The target is a phage tail assembly protein from Pseudomonadota; the sequence shown may be a single domain of it.

Target: MGSSVHPLVKAIKAHGEEVNEVTLRRPTPKEVKQIGRMPYLLDDDNKPTPNMGVISDYLVLCLGIPESSVDQLELLDLNKLTWAVIGFFLNAESTASTS
Starting binder, a minibinder: SLYTLFLMMNFDIQQLLDRGVITEEQFDKIQERLVEVFEKLKEAGDDLSKEIKNDAFSDFKDFMKELGISEDDADEVFSRFFQ

Modelled complex:
């Protein structure tokens, strides 16, 4: 239960096909270590700021699409997917605190 | 960048929803308007000026106030944009 389907506002081309939805999965610990950076930074108010330098890398891995397909995402689609990726880290911390 | 700013503003309005400051209906309206604003800013590209940005966000801020959002909460959304 580590993935979700996201319908796209605008279709993208991935792997030679036009797709209208993508499936977002959690990154594995190995993938997180390979990227080597968090998809966000915290400001002085503990608000996460997207780390755009690595968001594309996480989307490539977590969606299973090439970077050129990630570049095709509309703003609303990019927004939902970016915060979902960041949420994998923030929600995990919240869950751990209850245990 | 414009993408970072867009993402941060969406985060801020989500926080307003999570705190109960706005309803889900208000959130949807605000987000829809924000997308429209940023699509126009994207179209300006390298010609994006301070005047174009100020006009776009002034209209957006007024829209939030019309929805009944306090000036302090609206300013929180815009604080990092105008620094």
């Amino acid at each position: 239960m580590g993935s979700s389907v996201h319908p796209l506002v605008k279709a993208i081309k991935a792997h030679g096909e036009e797709v209208n939805e993508v499936t977002l999965r959690r990154p594995t610990p190995k993938e997180v270590k390979q990227i080597g950076r968090m998809p966000y930074l915290l400001d002085d108010d503990n608000k996460p700021t997207p780390n755009m330098g690595v968001i594309s890398d996480y989307l490539v891995l977590c969606l299973g699409i090439p970077e050129s397909s990630v570049d095709q995402l509309e703003l609303l689609d990019l927004n939902k997917l970016t915060w979902a990726v960041i949420g994998f880290f923030l929600n995990a911390e919240s869950t751990a605190s209850t245990s | 960048s414009l993408y970072t700013l867009f993402l941060m503003m969406n985060f801020d309005i989500q926080q307003l929803l999570d705190r109960g400051v706005i309803t889900e209906e208000q959130f949807d309206k605000i987000q829809e308007r924000l997308v429209e604003v940023f699509e126009k800013l994207k179209e300006a590209g390298d010609d994006l000026s301070k005047e174009i940005k100020n006009d776009a966000f002034s209209d957006f801020k007024d829209f939030m106030k019309e929805l009944g959002i306090s000036e302090d909460d609206a300013d929180e959304v815009f604080s990092r944009f105008f620094q």

No laboratory measurement stands behind what follows: the structures and the binding effects alike are computational predictions, and whether any of these designs really binds is unknown.

The first mutant carries M8->F + Q31->Y + K42->R + E76->F, a set that is likely to disfavor complex formation strongly, by prediction. In the starting design, M8 on the binder's first helix lies against the target's P48, T49 and P50, while Q31 and K42 on the second helix rest on the target's L76 and L75. E76, on the fourth helix, has no steady partner. The mutant gives no trustworthy placement on the target, so its new contacts cannot be read. Flexible methionine gives way to a bulky, rigid ring at position 8, which may fit less easily, but four mutations came together and none can be singled out. The starting design remains the best design so far.

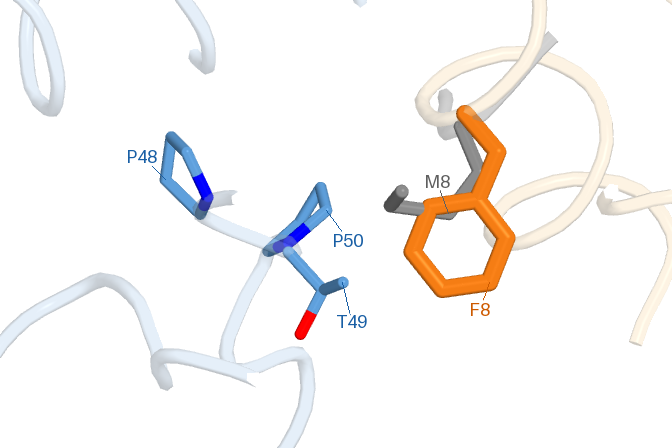
Close-up of M8->F, with the old side chain in gray, the new one in orange and the target's P48, T49 and P50 in blue. Throughout, dashed lines are the polar contacts of just the one model drawn; the text follows the consensus of the predictions, so the two can differ.

Next comes T4->S + L7->I + N10->D + R80->K, whose predicted binding outlook is strongly negative. All but R80 sit on the first helix. L7 nestles among the target's P50, M52, N79, T82 and W83, and its backbone also hydrogen-bonds to W83. N10 lies against N79, T4 grazes T49 and M52, and R80, in the loop near the binder's end, forms a salt bridge with the target's D43. No reliable docked structure emerges. The swap at position 7 keeps the side chain greasy and changes only its shape, whereas N10->D introduces a negative charge; either could matter, and the set does not separate them. None of the four is kept.

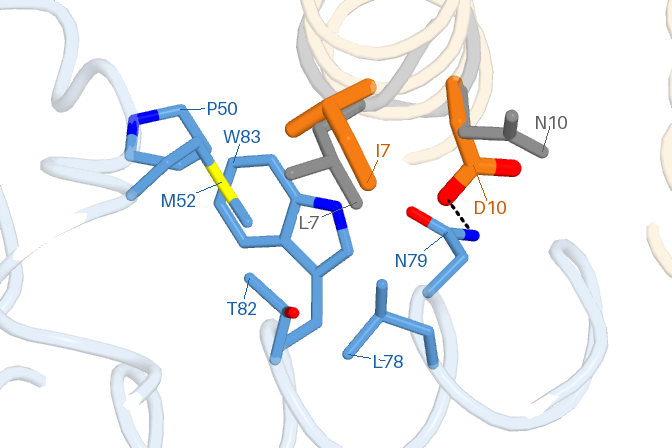
Close-up of L7->I and N10->D beside the target's P50, M52, L78, N79, T82 and W83.

In this binder, Y3->M + L7->K + Q31->L is predicted to reduce binding by a large margin. Y3 rests on the target's L75 and L78, L7 fills its place around W83, and Q31 covers L76. The mutant's pose is too uncertain to show what replaces these contacts. The plainest suspect is lysine at position 7, because a positive charge is poorly suited to surroundings made largely of nonpolar side chains. That remains an inference, since the tyrosine ring at position 3 is lost in the same step. The best design so far is still the starting one.

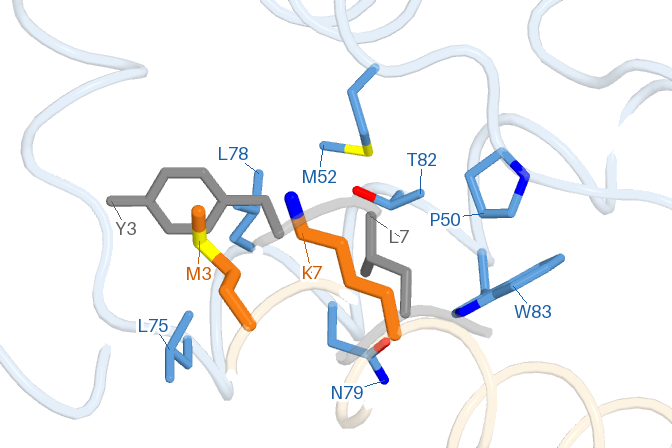
Close-up of Y3->M and L7->K with the target's P50, M52, L75, L78, N79, T82 and W83.

The verdict on F6->L + L7->D + F11->I is sharply reduced binding, again as a prediction. These three residues line the first helix: F6 covers the target's L75 and N79, L7 sits against P50, M52, N79, T82 and W83, and F11 lies on K47, P48 and W83. No dependable arrangement is found for the mutant. Two aromatic rings are lost and a negative charge enters at position 7, amid mostly nonpolar neighbors, so a poorer match is to be expected, though the share of each mutation is unknown. The mutant is set aside.

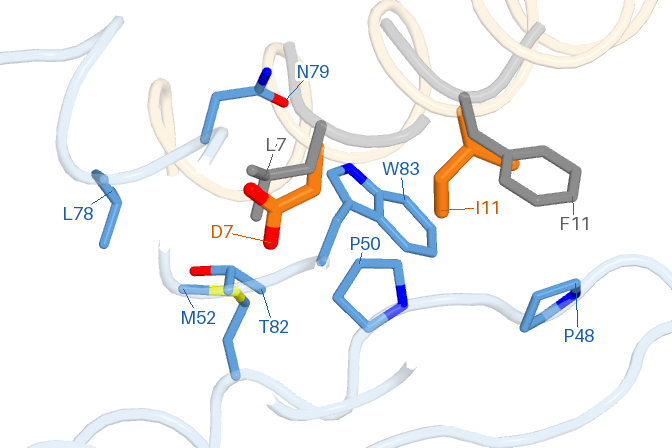
Close-up of L7->D and F11->I, the variant laid onto the earlier design's pose, with the target's P48, P50, M52, L78, N79, T82 and W83.

For the F6->K + F11->V + E39->M + E76->T variant, the predicted binding affinity declines steeply. F6 and F11 give up the aromatic contacts just described, one to a charged chain and the other to a small one. E39, on the second helix, touches the target's L75 but also sits near E74, which carries the same negative charge. Methionine would remove that repulsion, yet the mutant as a whole has no credible pose. Lysine is a poor replacement for a ring lying on L75, which may be part of the reason. The starting design carries on unchanged.

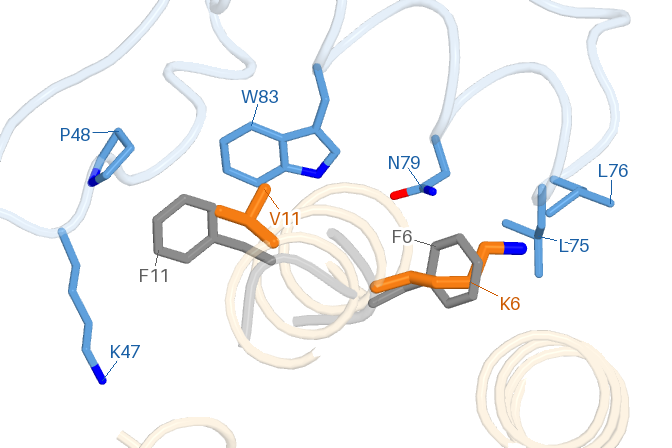
Close-up of F6->K and F11->V, the variant laid onto the earlier design's pose, with the target's K47, P48, L75, L76, N79 and W83.

The pair F11->Y + L67->I is likely to favor complex formation, a plain predicted gain. F11 lies on the target's K47, P48 and W83, and the tyrosine that replaces it covers the same three residues. L67, on the third helix, has no steady target contact before or after. The contacts therefore do not explain the improvement. What can be said is that tyrosine keeps the aromatic ring and adds a polar hydroxyl, which this partly polar, partly aromatic patch appears to accept. Both mutations are carried forward, and this mutant becomes the best design so far.

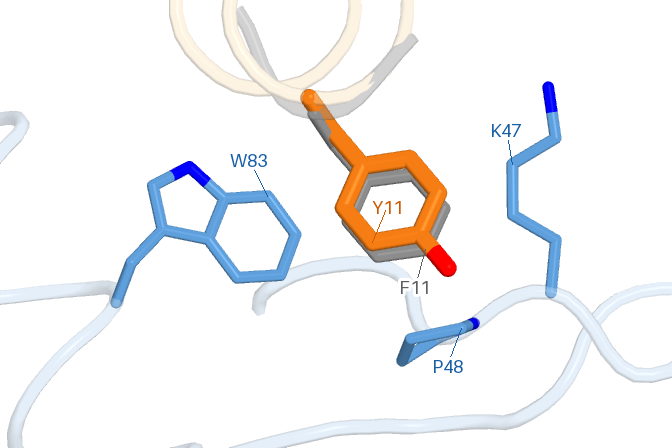
Close-up of F11->Y over the target's K47, P48 and W83.

Built on that new best, S1->N + M8->I + Y11->F + F38->L has a strongly negative predicted binding outlook. Y11->F undoes the mutation just gained. M8 now reaches the target's K47 and W83 as well as P48, T49 and P50; isoleucine is branched and shorter, so it may not cover that spread as well. S1 only brushes M52, and F38, on the second helix, only brushes L75. The modelled complex cannot be trusted, so the loss cannot be divided among the four. Y11 and M8 both stay.

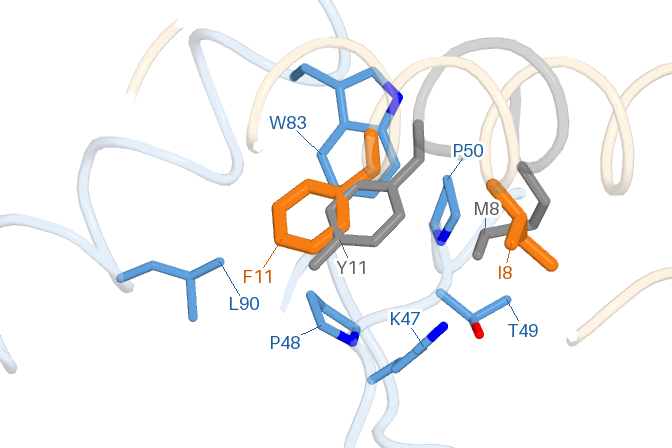
Close-up of M8->I and Y11->F with the target's K47, P48, T49, P50, W83 and L90.

In this binder, D12->N + V35->A + K42->I + F81->Y is predicted to boost binding, a plain gain. D12, on the first helix, gives up a salt bridge with the target's K47, and N12 touches that lysine only lightly. A35 still rests on L76 despite its smaller size, while Q31 nearby loosens its hold on the same leucine. I42 stays on L75, and Y81, in the end loop, gains light contact with D43, K47 and T49. The likeliest help is at position 42, where a greasy chain now meets a greasy leucine, but nothing isolates it. All four mutations are kept in the new best design so far.

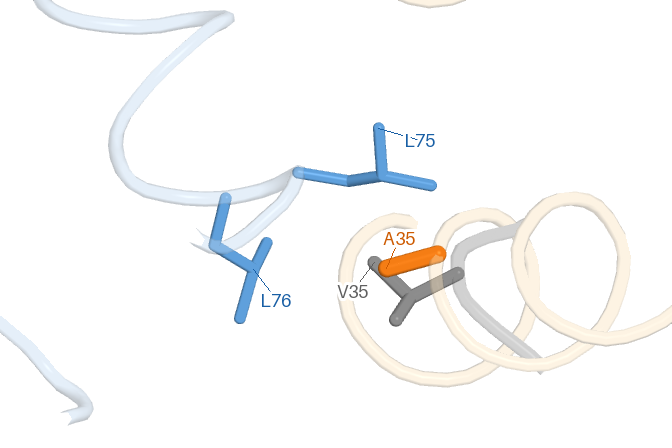
Close-up of V35->A near the target's L75 and L76.

The verdict on Q31->L + I42->Q is sharply reduced binding, as predicted from the new best. Both residues are on the second helix: Q31 lightly meets the target's L76 and N79, and I42 rests on L75. The mutant makes one site greasier and the other more polar, and its placement on the target is lost to confidence. Glutamine matches a leucine less well than isoleucine does, which fits the decline, but leucine at position 31 arrived with it. Q31 and I42 remain.

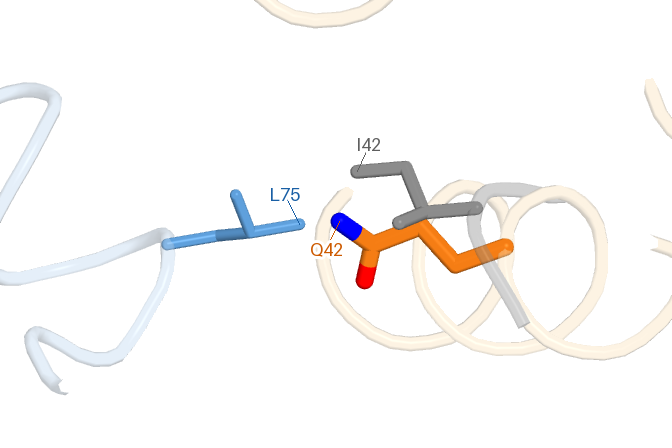
Close-up of I42->Q, the variant laid onto the earlier design's pose, with the target's L75.

For the L7->K + R80->T variant, the predicted binding affinity falls heavily. L7 still occupies its place among the target's P50, M52, N79, T82 and W83, while R80 now forms salt bridges with both D43 and D45. Threonine has no charge with which to continue them, and lysine brings a charge to a largely nonpolar site. Either change could hurt, and no firm pose survives to weigh them. The best design so far keeps both original residues.

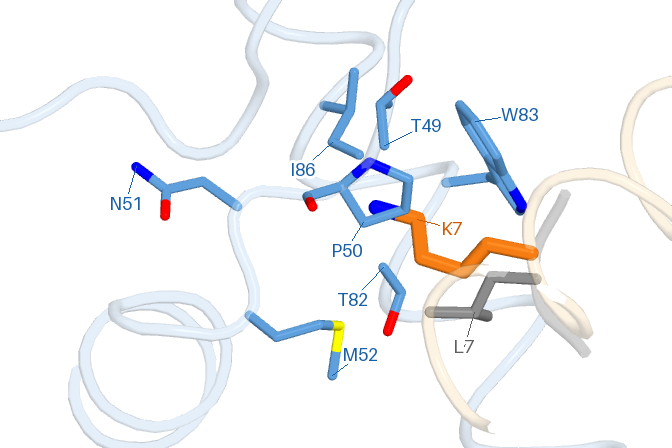
Close-up of L7->K, the variant laid onto the earlier design's pose, with the target's T49, P50, N51, M52, T82, W83 and I86.

The pair L7->Y + E39->Y is likely to disfavor complex formation strongly, according to the prediction. Here position 7 stays largely nonpolar but receives a much larger side chain, and E39 trades its charge, close to the target's E74, for a ring beside L75. The predicted complex is too unsure to read. Size is the natural suspect at position 7, where the leucine already has target residues all around it, though the second tyrosine may contribute. Neither mutation is adopted.

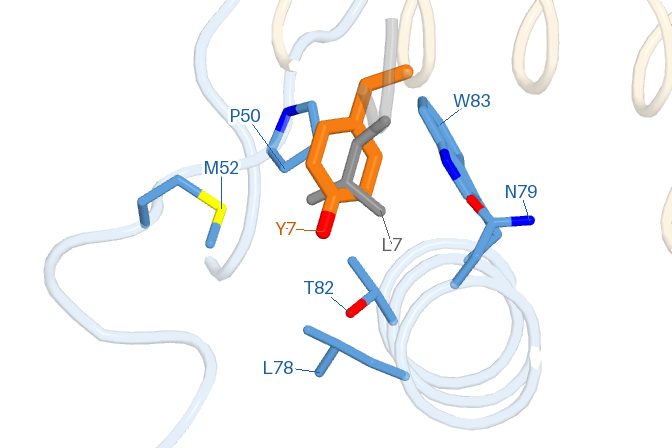
Close-up of L7->Y with the target's P50, M52, L78, N79, T82 and W83.

With A35->E + F38->M + I42->T + Y81->R, the predicted binding outlook is strongly negative. Three of these lie on the second helix, facing leucines: A35 on the target's L76, I42 on L75, and F38 just reaching L75. Y81 lightly meets D43, K47 and T49. No convincing interface is recovered. A charged glutamate and a polar threonine both suit leucine poorly, which is a reasonable but unproven account of the loss. The best design so far does not change.

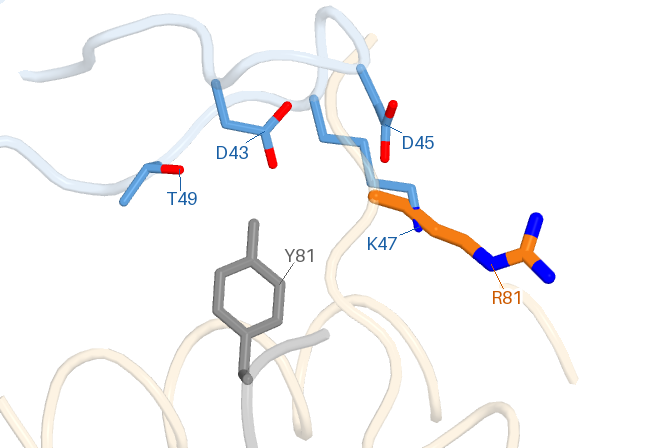
Close-up of Y81->R, the variant laid onto the earlier design's pose, with the target's D43, D45, K47 and T49.

In this binder, E32->I + E39->K + R80->Q is predicted to boost binding, once more by a plain margin. I32, on the second helix, gains a light touch on the target's L76, where E32 had no steady contact. E39 had been sitting near E74, like charge beside like; K39 touches E74 and L75 only lightly, but its charge is now opposite. Q80 gives up the salt bridges to D43 and D45 and meets nothing steadily. The relief of repulsion at E74 may outweigh that loss, though the three mutations are not separated. All are carried into the new best design so far.

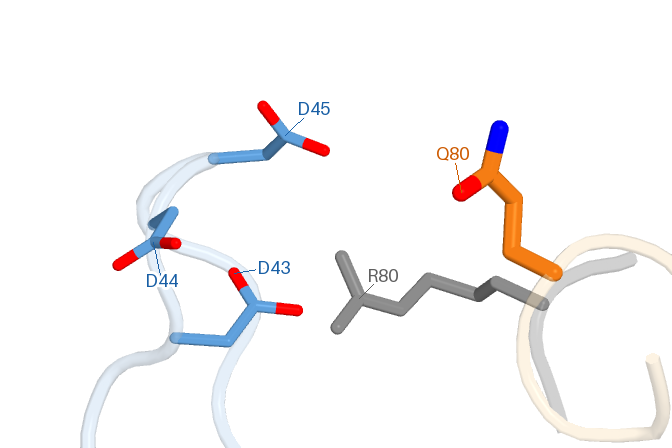
Close-up of R80->Q near the target's D43, D44 and D45.

The verdict on Y3->F + F6->V + M8->F + I42->V is sharply reduced binding, by prediction. Every change here is from one largely nonpolar side chain to another. Y3 loses its hydroxyl where it lies on the target's L75 and L78, F6 loses its ring over L75 and N79, M8 becomes a rigid ring near K47, T49, P50 and W83, and I42 shrinks slightly on L75. The mutant has no pose worth trusting. Greasiness alone is evidently not enough, and shape probably matters too. The best design so far stands.

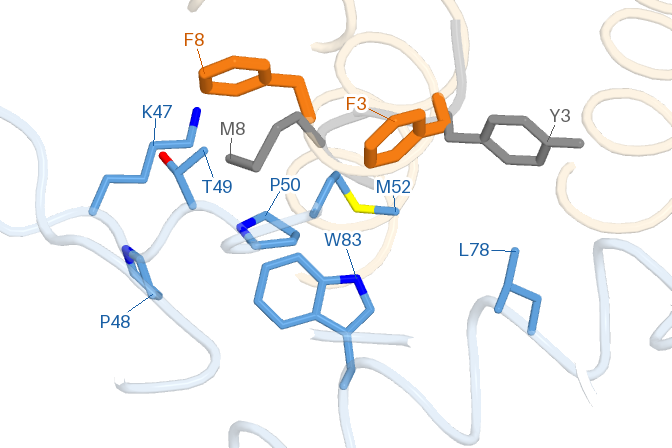
Close-up of Y3->F and M8->F, the variant laid onto the earlier design's pose, with the target's K47, P48, T49, P50, M52, L78 and W83.

For the E43->K + A56->G + E66->S variant, the predicted binding affinity declines, plainly but not drastically. E43 is on the second helix, A56 and E66 on the third, and none has a steady target contact before or after. The interface contacts thus offer no explanation. Glycine tends to loosen helices, so a less stable binder is one possibility, but it is only that. The three mutations are dropped.

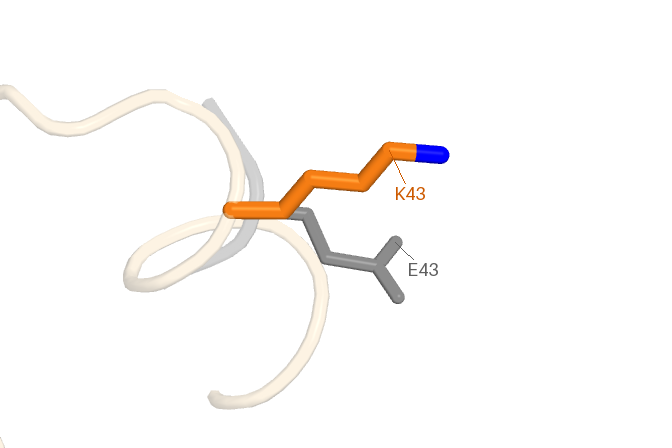
Close-up of E43->K, which has no target residue close enough to be drawn.

The pair K65->M + Q80->R is likely to leave complex formation about unaffected, as modelled. K65, on the third helix, meets no target residue steadily, and neither does M65. Restoring arginine at position 80 brings back only a slight contact with the target's D43 and K47, not the earlier salt bridges. Attraction to the aspartate and repulsion from the lysine may roughly cancel. With no clear gain, Q80 and K65 stay in the best design so far.

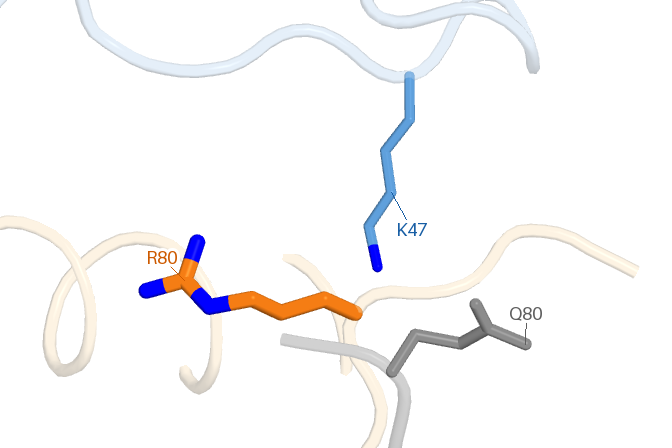
Close-up of Q80->R beside the target's K47.

Next is F6->S + L7->I + Q31->V + K39->L, with a strongly negative predicted binding outlook. Serine is small and polar where F6 covered the target's L75 and N79, and isoleucine again replaces L7 in its crowded site by W83. Q31 and K39 both become greasy, the latter losing its favorable charge near E74. The mutant's position on the target is left unresolved. The loss of the F6 ring is a plausible contributor, not a demonstrated cause. The best design so far is untouched.

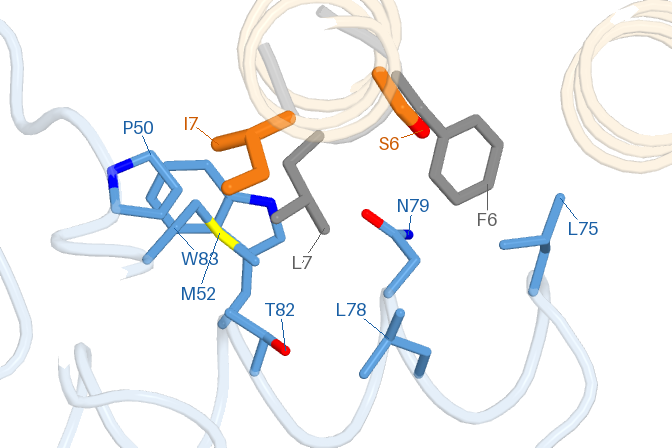
Close-up of F6->S and L7->I, the variant laid onto the earlier design's pose, with the target's P50, M52, L75, L78, N79, T82 and W83.

In this binder, Y3->M + M8->Q + Q31->L + K39->Y is predicted to reduce binding greatly. Methionine takes the place of the ring on the target's L75 and L78, and glutamine takes the place of the methionine near K47, T49, P50 and W83. Q31 and K39 had made only light contacts, with L76 and N79 and with E74 and L75. What the new residues do is unclear, as the docking is not reliable. Glutamine is more polar than methionine and may suit the proline and tryptophan less, but the losses cannot be divided. The mutant is not kept.

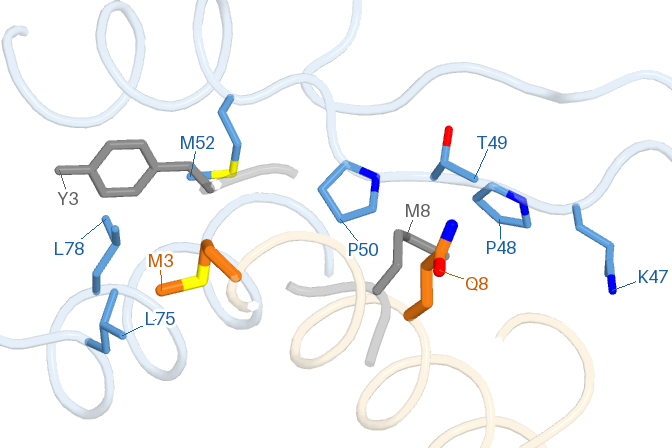
Close-up of Y3->M and M8->Q with the target's K47, P48, T49, P50, M52, L75 and L78.

The verdict on N10->Q + Y11->M + Q31->L + K39->Y is sharply reduced binding, also a prediction. N10 lies against the target's N79, and glutamine is a longer version of the same chemistry. Y11 covers K47, P48 and W83, and methionine has no ring to put there. K39 again loses the charge that is opposite to E74's. No settled complex is predicted. Loss of the aromatic ring at position 11 is a fair suspect, shared with three companions. The best design so far keeps all four of its residues.

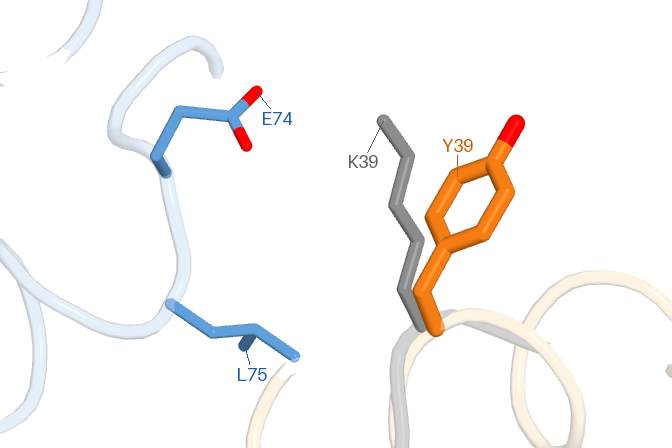
Close-up of K39->Y, the variant laid onto the earlier design's pose, with the target's E74 and L75.

The overall best is therefore the mutant completed by E32->I + E39->K + R80->Q, which also carries F11->Y + L67->I and D12->N + V35->A + K42->I + F81->Y. It is predicted to bind far better than the starting design.

Final binder: SLYTLFLMMNYNIQQLLDRGVITEEQFDKIQIRLAEVFKKLIEAGDDLSKEIKNDAFSDFKDFMKEIGISEDDADEVFSQYFQ

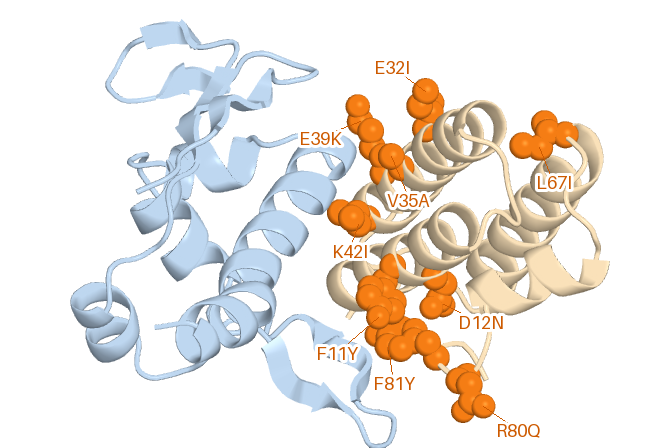
The whole final complex, with the target in pale blue, the binder in pale orange, and the side chains that differ from the start shown as orange spheres.

What the predictions favor for this target is a first helix that carries most of the interface. Position 7 wants leucine: its side chain sits among P50, M52, N79, T82 and W83, while its backbone bonds to W83. Lysine, aspartate, tyrosine and isoleucine all appear there only in mutants that fare far worse, always with companions. Positions 3 and 6 favor their aromatic rings, tyrosine over L75 and L78 and phenylalanine over L75 and N79. Position 8 favors methionine beside K47, T49, P50 and W83, and position 10 favors asparagine against N79. At position 11, tyrosine over K47, P48 and W83 belongs to an improved design, whereas isoleucine, valine and methionine come only with large losses. At position 12, asparagine hydrogen-bonds to K47 in the final design, so a salt bridge there is not essential.

The second helix needs small or greasy side chains facing the leucines: alanine at position 35 for L76, isoleucine at 42 for L75. Near E74, a positive charge at position 39 looks better than a negative one. Greasy replacements for Q31 never appear in a successful mutant, though never alone either. In the end loop, the charge at position 80 seems dispensable.

The things to avoid are charge in the site around W83, loss of the first helix's rings, and polar or acidic groups against L75 and L76. Residues away from the interface also deserve care, since changing them can lower predicted binding without altering a single steady contact. Most mutations were tried in groups, so these are leanings to test one at a time, not rules.